# Fitting an antibody to a RelE/ParE family toxin

Exposed nonpolar side chains interspersed with charges pose a chemical problem: a binder has to cover the greasy surface without stranding polar groups away from water. That was the problem at this helix, loop and strand site on a type II toxin-antitoxin system RelE/ParE family toxin from Chitinophagaceae. All structures and binding outcomes here were predicted by a model, and none was measured experimentally.

Target sequence: MIVRWSKRAQSELQLAYDYIKLDSSQNAEKVKDKLISRTETLAAFPEIYPLDKYKINNRGRYRAFVLYHYRISYKVMKDAVLIVRLRHTSMSPLSY

Starting antibody Fv: VH: EVQLVESGGGLVKPGGSLKLSCAASGFTVDEYFMSWVRQTPEKRLEWVAMIFQDTGKEYYPDSVKGRFTISRDNAKNTLYLQMSSLRSEDTAMYYCARGSVLKGIQYWGQGTLVTVSA VL: DIQMTQSPASQSASLGESVTITCLASQTVQKFFAWYQQKPGKSPQLLIYAADKLADGVPSRFSGSGSGTKFSFKISSLQAEDFVSYYCQQIYNSSITFGGGTKLEIK

Folding the sequences together gives this model.
């Protein structure tokens, strides 16, 4: 099982990184690395996190976790875990 | 300093129950992936339970599923293994363990012996 | 579940020699793989994680390699304290499985 990032999630990670970098380049790198590293764990334990309560009509494939005040949403597929969203927890959740 | 100290082992008859404890210090038990690993008299290592740090999600192998329950008490900083319907093949040294999925099991206690015999 | 086949079950060697221990997984575990040392009367100790990364404080004479289904562990220039037991371990697909172990004995 591999971990893939959607184009939207990649852009959202970059935006989070750029936002943190305004305050601290070192902290931006640390947070980015920890978020990516945590998603790599999902290849071994895809169902470790609970179902995503913000996913419309979630039929058990979408899950989410929070790290460093970012909510990361992902989809469990047969051969992959797809990272679909990454948003700061102070932002309003968006449906997807 | 990280320490894990197991207790609660002993002699028990088949079909019996036993609750193991693991007192943790130097960290809090909900910060890390915690597990119980046993070593049989034949020196085989077998994972028997794990509890994930932030969600508390529990995982068990089929050999103990339904008979063993891992839990933690964050106020006492203690990990537990509730064992029931014990069988002779459950005889082993039981280790409390702290680790991570990416970096393996970095800390092990010294173990507590469980003997299941008539 | 993922089965781990560790070989050899025992190995004799002399001081200063090198040994290699192999583990085969029944299905891919990628690099979610570790090696442990166990001295008599002690709990296991982590040596290698992520298939090829040394744990903190582990001497460089220990090394690991492999990914997927085949993993190797090597000890170069064996020292007296290395003649103990070794275990491989996978952590993949919501499970943990250990190999059967290898006892390393001095010739």
């Amino acid at each position: 099982m591999i971990v893939r990032w959607s184009k939207r999630a990649q852009s959202e990670l970059q935006l989070a990184y750029d936002y943190i970098k305004l305050d601290s380049s070192q902290n931006a790198e640390k947070v980015k690395d920890k978020l990516i590293s945590r998603t790599e764990t999902l290849a071994a334990f895809p169902e470790i996190y609970p179902l995503d309560k913000y996913k419309i009509n979630n039929r058990g494939r979408y899950r989410a976790f929070v790290l460093y005040h970012y909510r990361i949403s992902y989809k469990v597929m047969k051969d992959a875990v797809l990272i679909v969203r990454l948003r700061h927890t102070s932002m309003s959740p968006l449906s997807y | 300093e990280v320490q894990l100290v197991e207790s609660g082992g002993g002699l028990v008859k088949p079909g019996g129950s036993l609750k193991l404890s693991c007192a943790a210090s130097g960290f809090t038990v909900d910060e890390y992936f915690m597990s119980w690993v046993r070593q049989t008299p034949e020196k085989r290592l077998e994972w028997v339970a794990m509890i994930f740090q932030d969600t508390g999600k529990e995982y068990y192998p089929d050999s103990v599923k339904g008979r063993f329950t891992i839990s933690r008490d964050n106020a006492k900083n203690t990990l537990y293994l509730q064992m029931s319907s014990l069988r002779s093949e459950d005889t082993a040294m039981y280790y409390c363990a702290r680790g991570s999925v990416l970096k393996g099991i970095q800390y092990w206690g010294q173990g507590t012996l469980v003997t299941v015999s008539a | 579940d993922i089965q781990m086949t560790q070989s050899p079950a025992s190995q004799s060697a002399s001081l200063g020699e090198s040994v290699t221990i192999t583990c085969l997984a029944s299905q891919t575990v990628q690099k979610f793989f570790a090696w442990y040392q166990q001295k008599p009367g002690k709990s296991p100790q982590l040596l290698i994680y992520a298939a090829d990364k040394l744990a903190d404080g582990v001497p460089s004479r220990f090394s690991g390699s492999g990914s997927g289904t085949k993993f190797s562990f090597k000890i170069s220039s064996l020292q007296a304290e290395d003649f103990v037991s070794y275990y491989c371990q996978q952590i993949y697909n919501s499970s943990i499985t250990f190999g059967g172990g290898t006892k390393l004995e001095i010739k």

HC and LC mark the antibody's heavy and light chains, each numbered sequentially. Every mutant was built on and compared with the reference, the best design up to that point.

## The loops around target Phe45

The first mutant combined HC Phe52Asn, LC Ile91Met and LC Tyr92Arg, and the modelled interaction got weaker. HC Phe52 had rested against target Ile48 and Tyr49, and LC Ile91 against target Phe45. LC Tyr92 had covered target Ala44 and hydrogen-bonded to the Met1 backbone. Trading rings for polar groups plausibly cost packing, but the mutant could not be placed reliably, and no single substitution could be blamed.

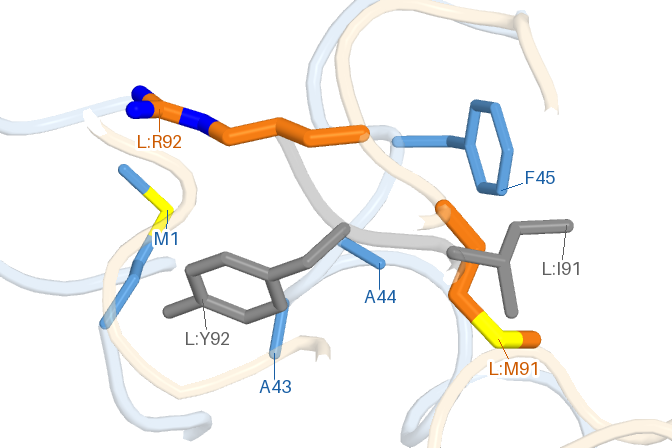
LC Tyr92Arg and Ile91Met near target Met1, Ala44 and Phe45, with old side chains gray, new ones orange and target residues blue. Here and below, any dashes link polar atoms that lie close in one sampled model; only those that persist from model to model count as bonds in the text.

HC Val101Ile, in CDR-H3, left predicted binding about the same. Isoleucine touched target Thr41 and Phe45 as valine had, and HC Leu102 gained contact with Thr41. The extra carbon apparently fitted without adding much, and valine stayed.

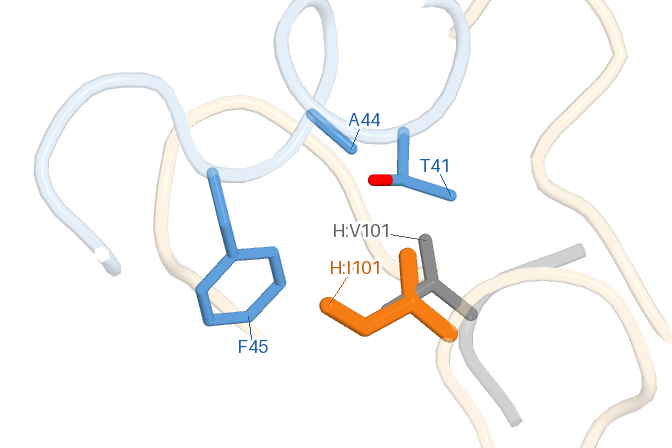
HC Val101Ile beside target Thr41, Ala44 and Phe45.

LC Ser95Thr made no appreciable difference to the modelled interaction and was not retained. Both small hydroxyl side chains only grazed target Phe45 from CDR-L3.

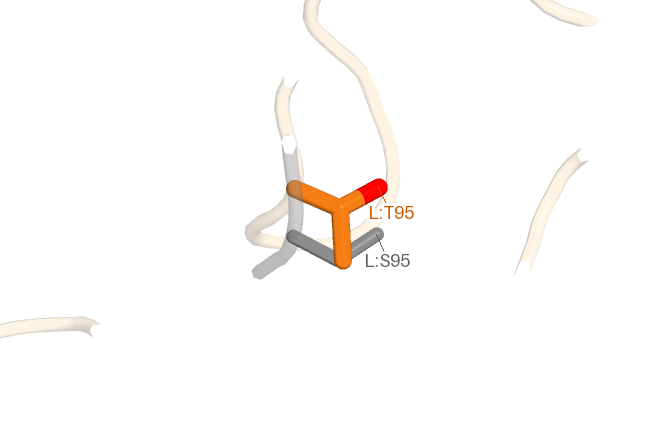
LC Ser95Thr, with no target residue near enough to be drawn.

With LC Phe32Met, the antibody was less likely to bind, by the model. This CDR-L1 ring had lain against target Ala43 and Ala44, and the mutant had no dependable pose. Alanines offer little relief to grip, so a flat, rigid ring may have covered them better than a flexible chain.

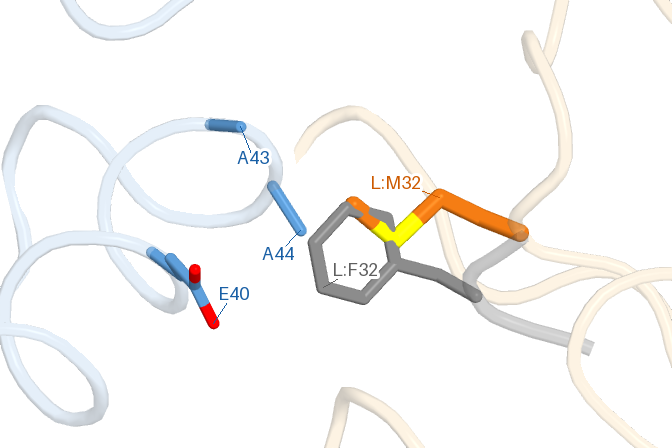
LC Phe32Met beside target Glu40, Ala43 and Ala44.

LC Ser94Tyr strengthened the modelled interaction and became the reference. Serine had touched target Phe45 and made a backbone-to-backbone hydrogen bond with Ala44. Tyrosine kept the Phe45 contact but bonded to the Glu47 backbone instead. HC Lys57 gained a bond to the target Ile48 backbone, while HC Tyr59 lost Phe45 and LC Tyr92 lost its Met1 bond. A ring carrying a hydroxyl probably suited this loop's mix of nonpolar surface and exposed backbone.

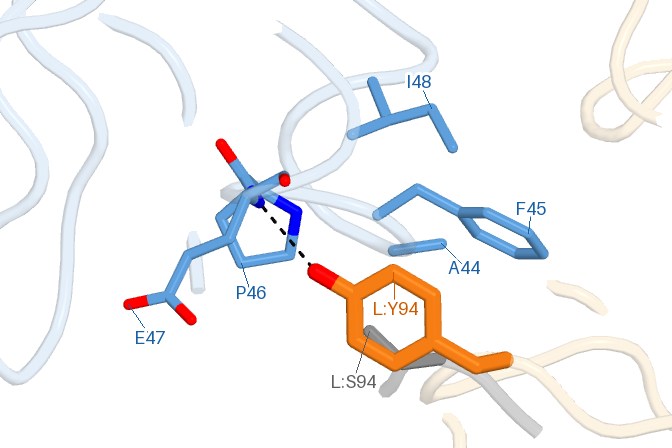
LC Ser94Tyr along the target loop from Ala44 to Ile48.

## CDR-H2, CDR-H3 and their neighbours

HC Thr55Ala made predicted binding weaker. Threonine, in CDR-H2, had leaned on target Tyr49, whereas alanine merely brushed Ile48. The shorter side chain presumably could not reach the ring.

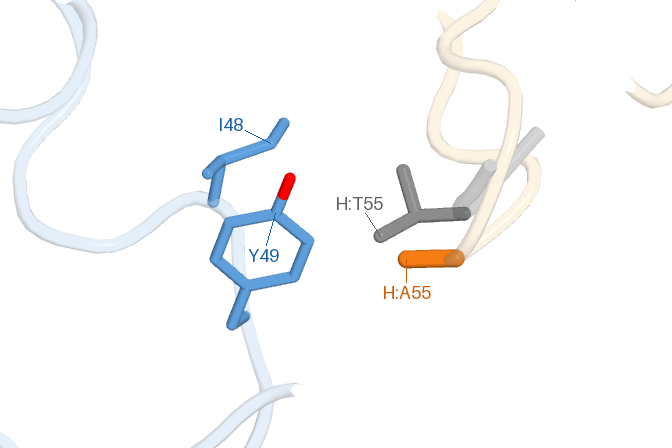
HC Thr55Ala near target Ile48 and Tyr49.

HC Phe33Met, Thr55Tyr and Val101Ile together gave a stronger modelled interaction, and all three entered the reference. HC Tyr55 reached beyond target Tyr49 to Pro50 and Phe65 and hydrogen-bonded to the Val66 backbone. HC Tyr59 regained target Phe45, while HC Lys57 lost its hold on Glu47 and Ile48. HC position 33 made no lasting target contact before or after, and HC Ile101 touched the same residues as valine. The tyrosine was therefore the likeliest contributor, although no mutant isolated it.

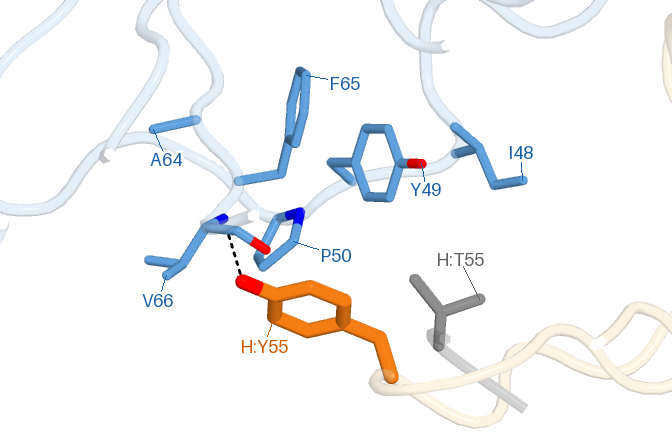
HC Thr55Tyr among target Tyr49, Pro50, Phe65 and Val66.

After HC Ile101Tyr, the modelled interaction was far weaker. Isoleucine had fitted against target Thr41 and Phe45, and the mutant yielded no trustworthy complex. Since valine and isoleucine had both been accommodated, the space was probably too tight for a ring.

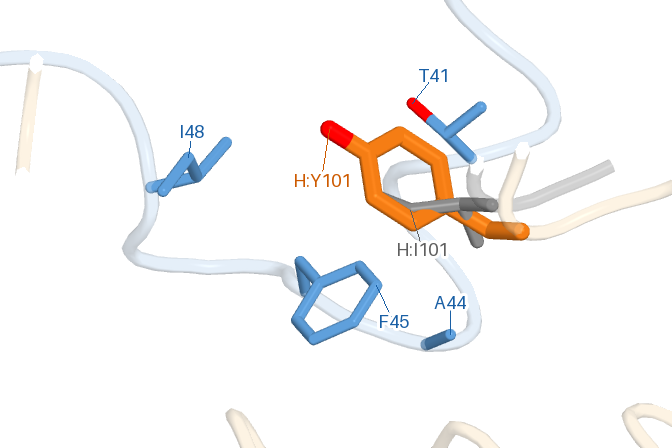
HC Ile101Tyr beside target Thr41, Ala44, Phe45 and Ile48.

A mutant carrying HC Asp54Ile, HC Ile101Glu and LC Gln30Tyr was much less likely to bind, by the model. HC Asp54 had by then only skimmed target Val66, while LC Gln30 had hydrogen-bonded to the target Met1 backbone. Replacing HC Ile101 risked burying a carboxylate against target Phe45, which is usually costly. With the pose uncertain, the three effects could not be separated.

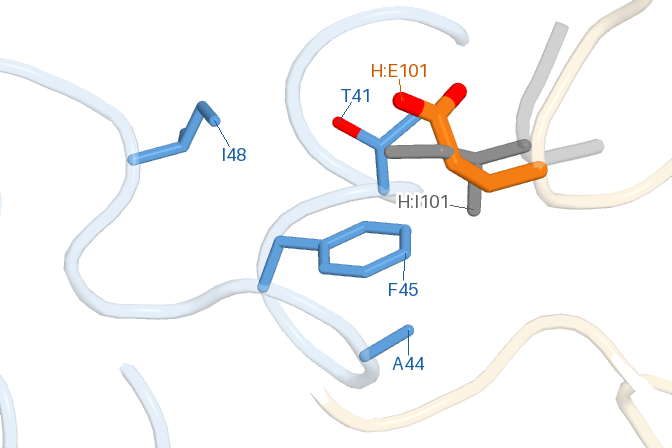
HC Ile101Glu beside target Thr41, Ala44, Phe45 and Ile48.

## CDR-H1

HC Thr28Ser scarcely changed predicted binding and was set aside. Neither residue made a consistent target contact, so the missing methyl group likely had nothing to cover.

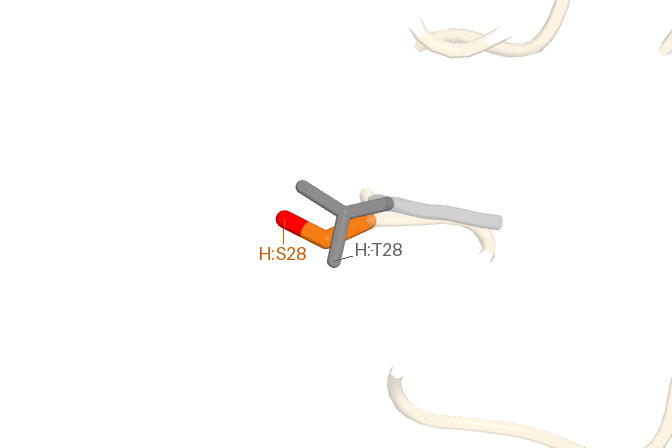
HC Thr28Ser, with no target residue within drawing range.

HC Tyr32Pro made the modelled interaction far stronger, and this mutant became the reference. Tyrosine had made no steady contact, and proline only just met target Arg38. The main gains appeared at HC Val29, whose backbone hydrogen-bonded to Arg38 and which settled against target Leu67 and Tyr68. Proline restricts backbone geometry, so it may have shaped the loop to present that valine. Removing the bulky ring could also have helped.

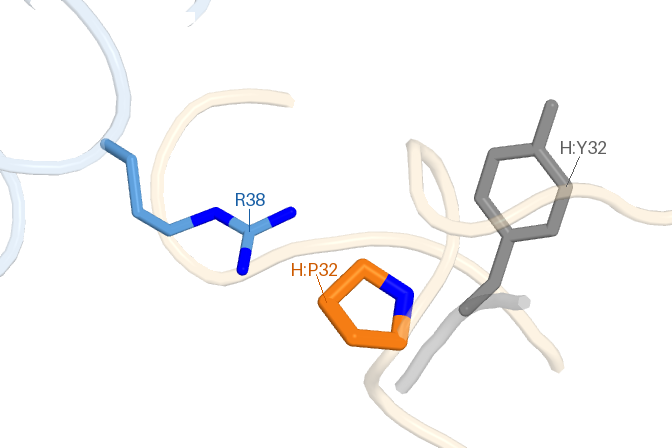
HC Tyr32Pro near target Arg38.

HC Thr28Ser, tested on this reference, again left the modelled interaction essentially unchanged. The position still did not engage the target, even though its neighbour did, and threonine remained.

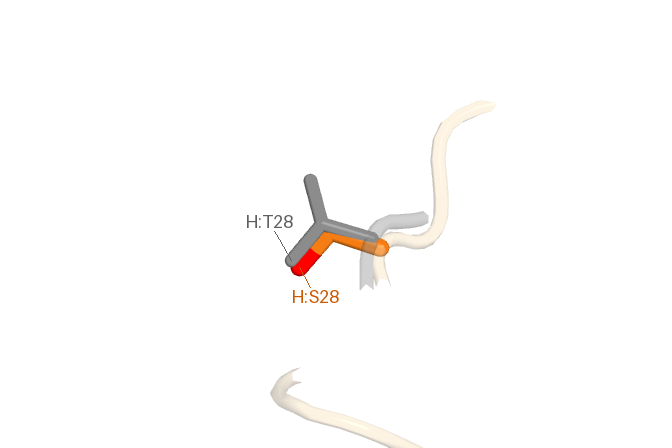
HC Thr28Ser in the proline-containing loop, with no target residue close enough to show.

## The light-chain loops and the helix opposite

LC Tyr92Leu sharply weakened predicted binding. Tyrosine had covered target Ala44, but leucine made only glancing contact with Phe45. LC Phe32 lost target Ala43, and HC Tyr55 lost Phe65 and its bond to the Val66 backbone. New contacts from HC Tyr55 to target Ile48 and from LC Tyr94 to Glu47 did not compensate. Changes in both chains suggested that the ring had helped set the angle of the whole antibody.

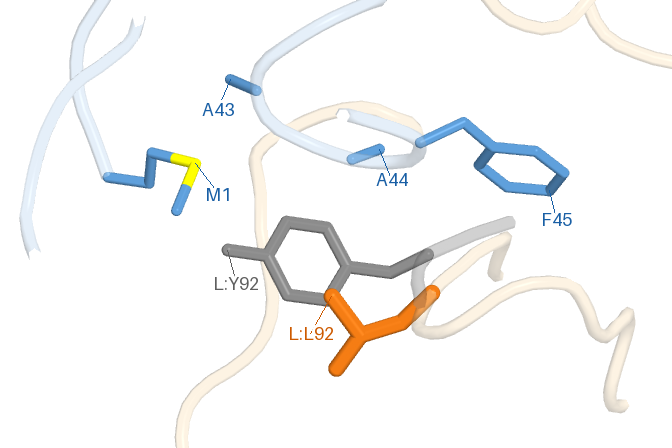
LC Tyr92Leu near target Met1, Ala43, Ala44 and Phe45.

Combining HC Val29Ile, HC Pro32Arg and LC Tyr94Leu left the antibody far less likely to bind, by the model. HC Val29 had engaged target Arg38, Leu67 and Tyr68, and the new arginine replaced a proline beside that positively charged Arg38. LC Tyr94 had touched target Phe45 and Pro46 and bonded to the Glu47 backbone. Crowding, charge repulsion, altered loop shape and loss of the ring were all possible causes, but no reliable pose emerged to distinguish them.

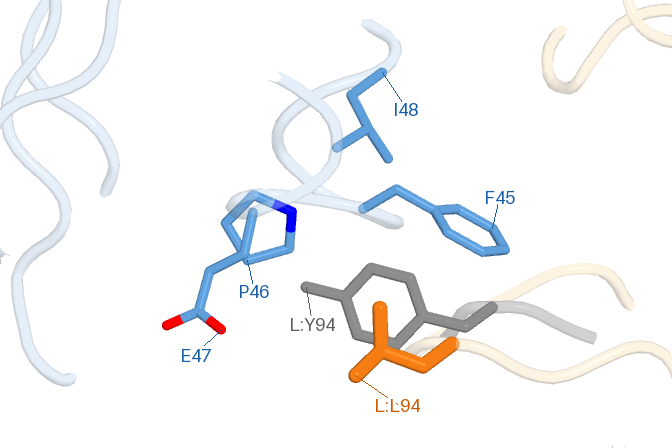
LC Tyr94Leu beside target Phe45, Pro46, Glu47 and Ile48.

The modelled interaction became much weaker with LC Phe32Ile. Phenylalanine had spanned target Thr41, Ala43 and Ala44, and the model could not settle on a position for the mutant. Together with the methionine result, this suggested that hydrophobicity alone was insufficient and the ring's shape mattered.

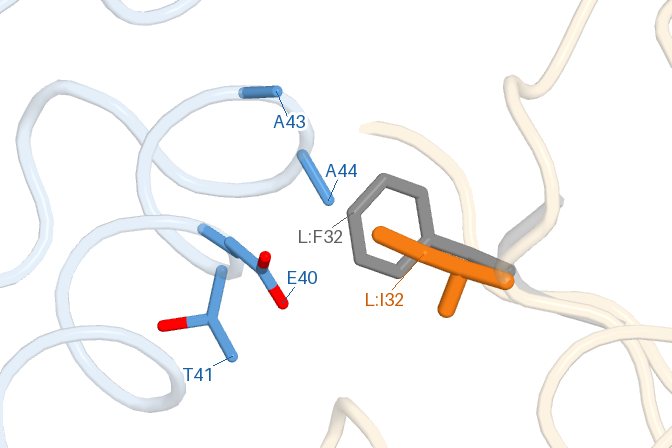
LC Phe32Ile, overlaid on the reference pose, beside target Glu40, Thr41, Ala43 and Ala44.

LC Tyr92Leu, Asn93Tyr and Tyr94Ser together made predicted binding far weaker, leaving no credible pose. In the reference, LC Tyr92 had covered target Ala44, LC Asn93 had paired backbones with it, and LC Tyr94 had followed the loop from Phe45 to Glu47. Leucine at 92 had already been costly alone, and serine at 94 undid an earlier gain, so the result said little about position 93.

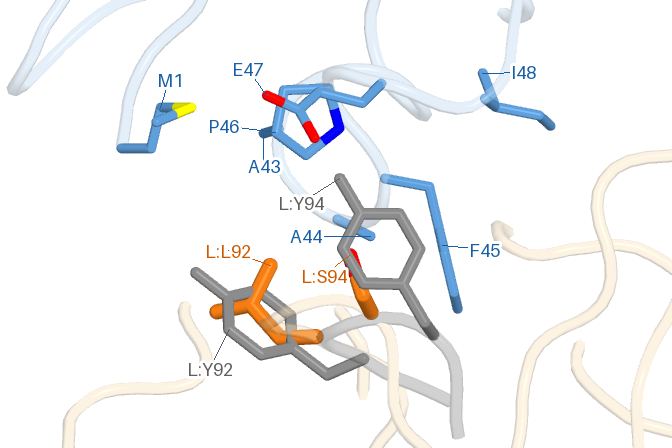
LC Tyr92Leu and Tyr94Ser near target Met1 and the stretch from Ala43 to Ile48.

## The whole interface

The best design overall carried HC Tyr32Pro, Phe33Met, Thr55Tyr and Val101Ile with LC Ser94Tyr. Its modelled interaction was far stronger than that of the starting antibody, and its interface was predicted with confidence.

Final Fv: VH: EVQLVESGGGLVKPGGSLKLSCAASGFTVDEPMMSWVRQTPEKRLEWVAMIFQDYGKEYYPDSVKGRFTISRDNAKNTLYLQMSSLRSEDTAMYYCARGSILKGIQYWGQGTLVTVSA VL: DIQMTQSPASQSASLGESVTITCLASQTVQKFFAWYQQKPGKSPQLLIYAADKLADGVPSRFSGSGSGTKFSFKISSLQAEDFVSYYCQQIYNYSITFGGGTKLEIK

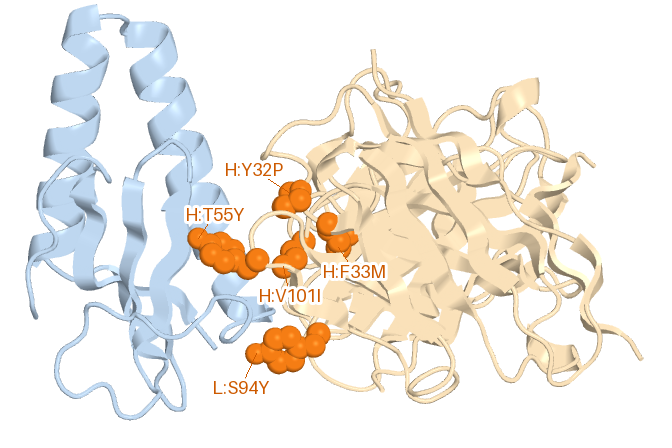
The final complex, with the target pale blue, the antibody pale orange and side chains that differ from the start as orange spheres.

The predictions favored a nonpolar enclosure for target Phe45, formed by HC Met50, Phe52, Tyr59 and Ile101 with LC Ile91 and Tyr94. Within it, HC 101 suited a compact branched residue, either valine or isoleucine. Over target Ala43 and Ala44, the model preferred aromatic rings at LC 32 and 92. Tyrosines at LC 94 and HC 55 combined packing with hydrogen bonds to the target backbone, though only the former was tested alone.

At the CDR-H1 edge, the predictions favored proline at HC 32, with HC Val29 against target Leu67 and Tyr68. HC Asp30 also formed a salt bridge with target Lys34 and a hydrogen bond with Tyr68, although its contribution was untested. The choices to avoid, by the model, were non-aromatic replacements at LC 32 and 92, a very short side chain at HC 55, and a bulky ring or probably a charge at HC 101.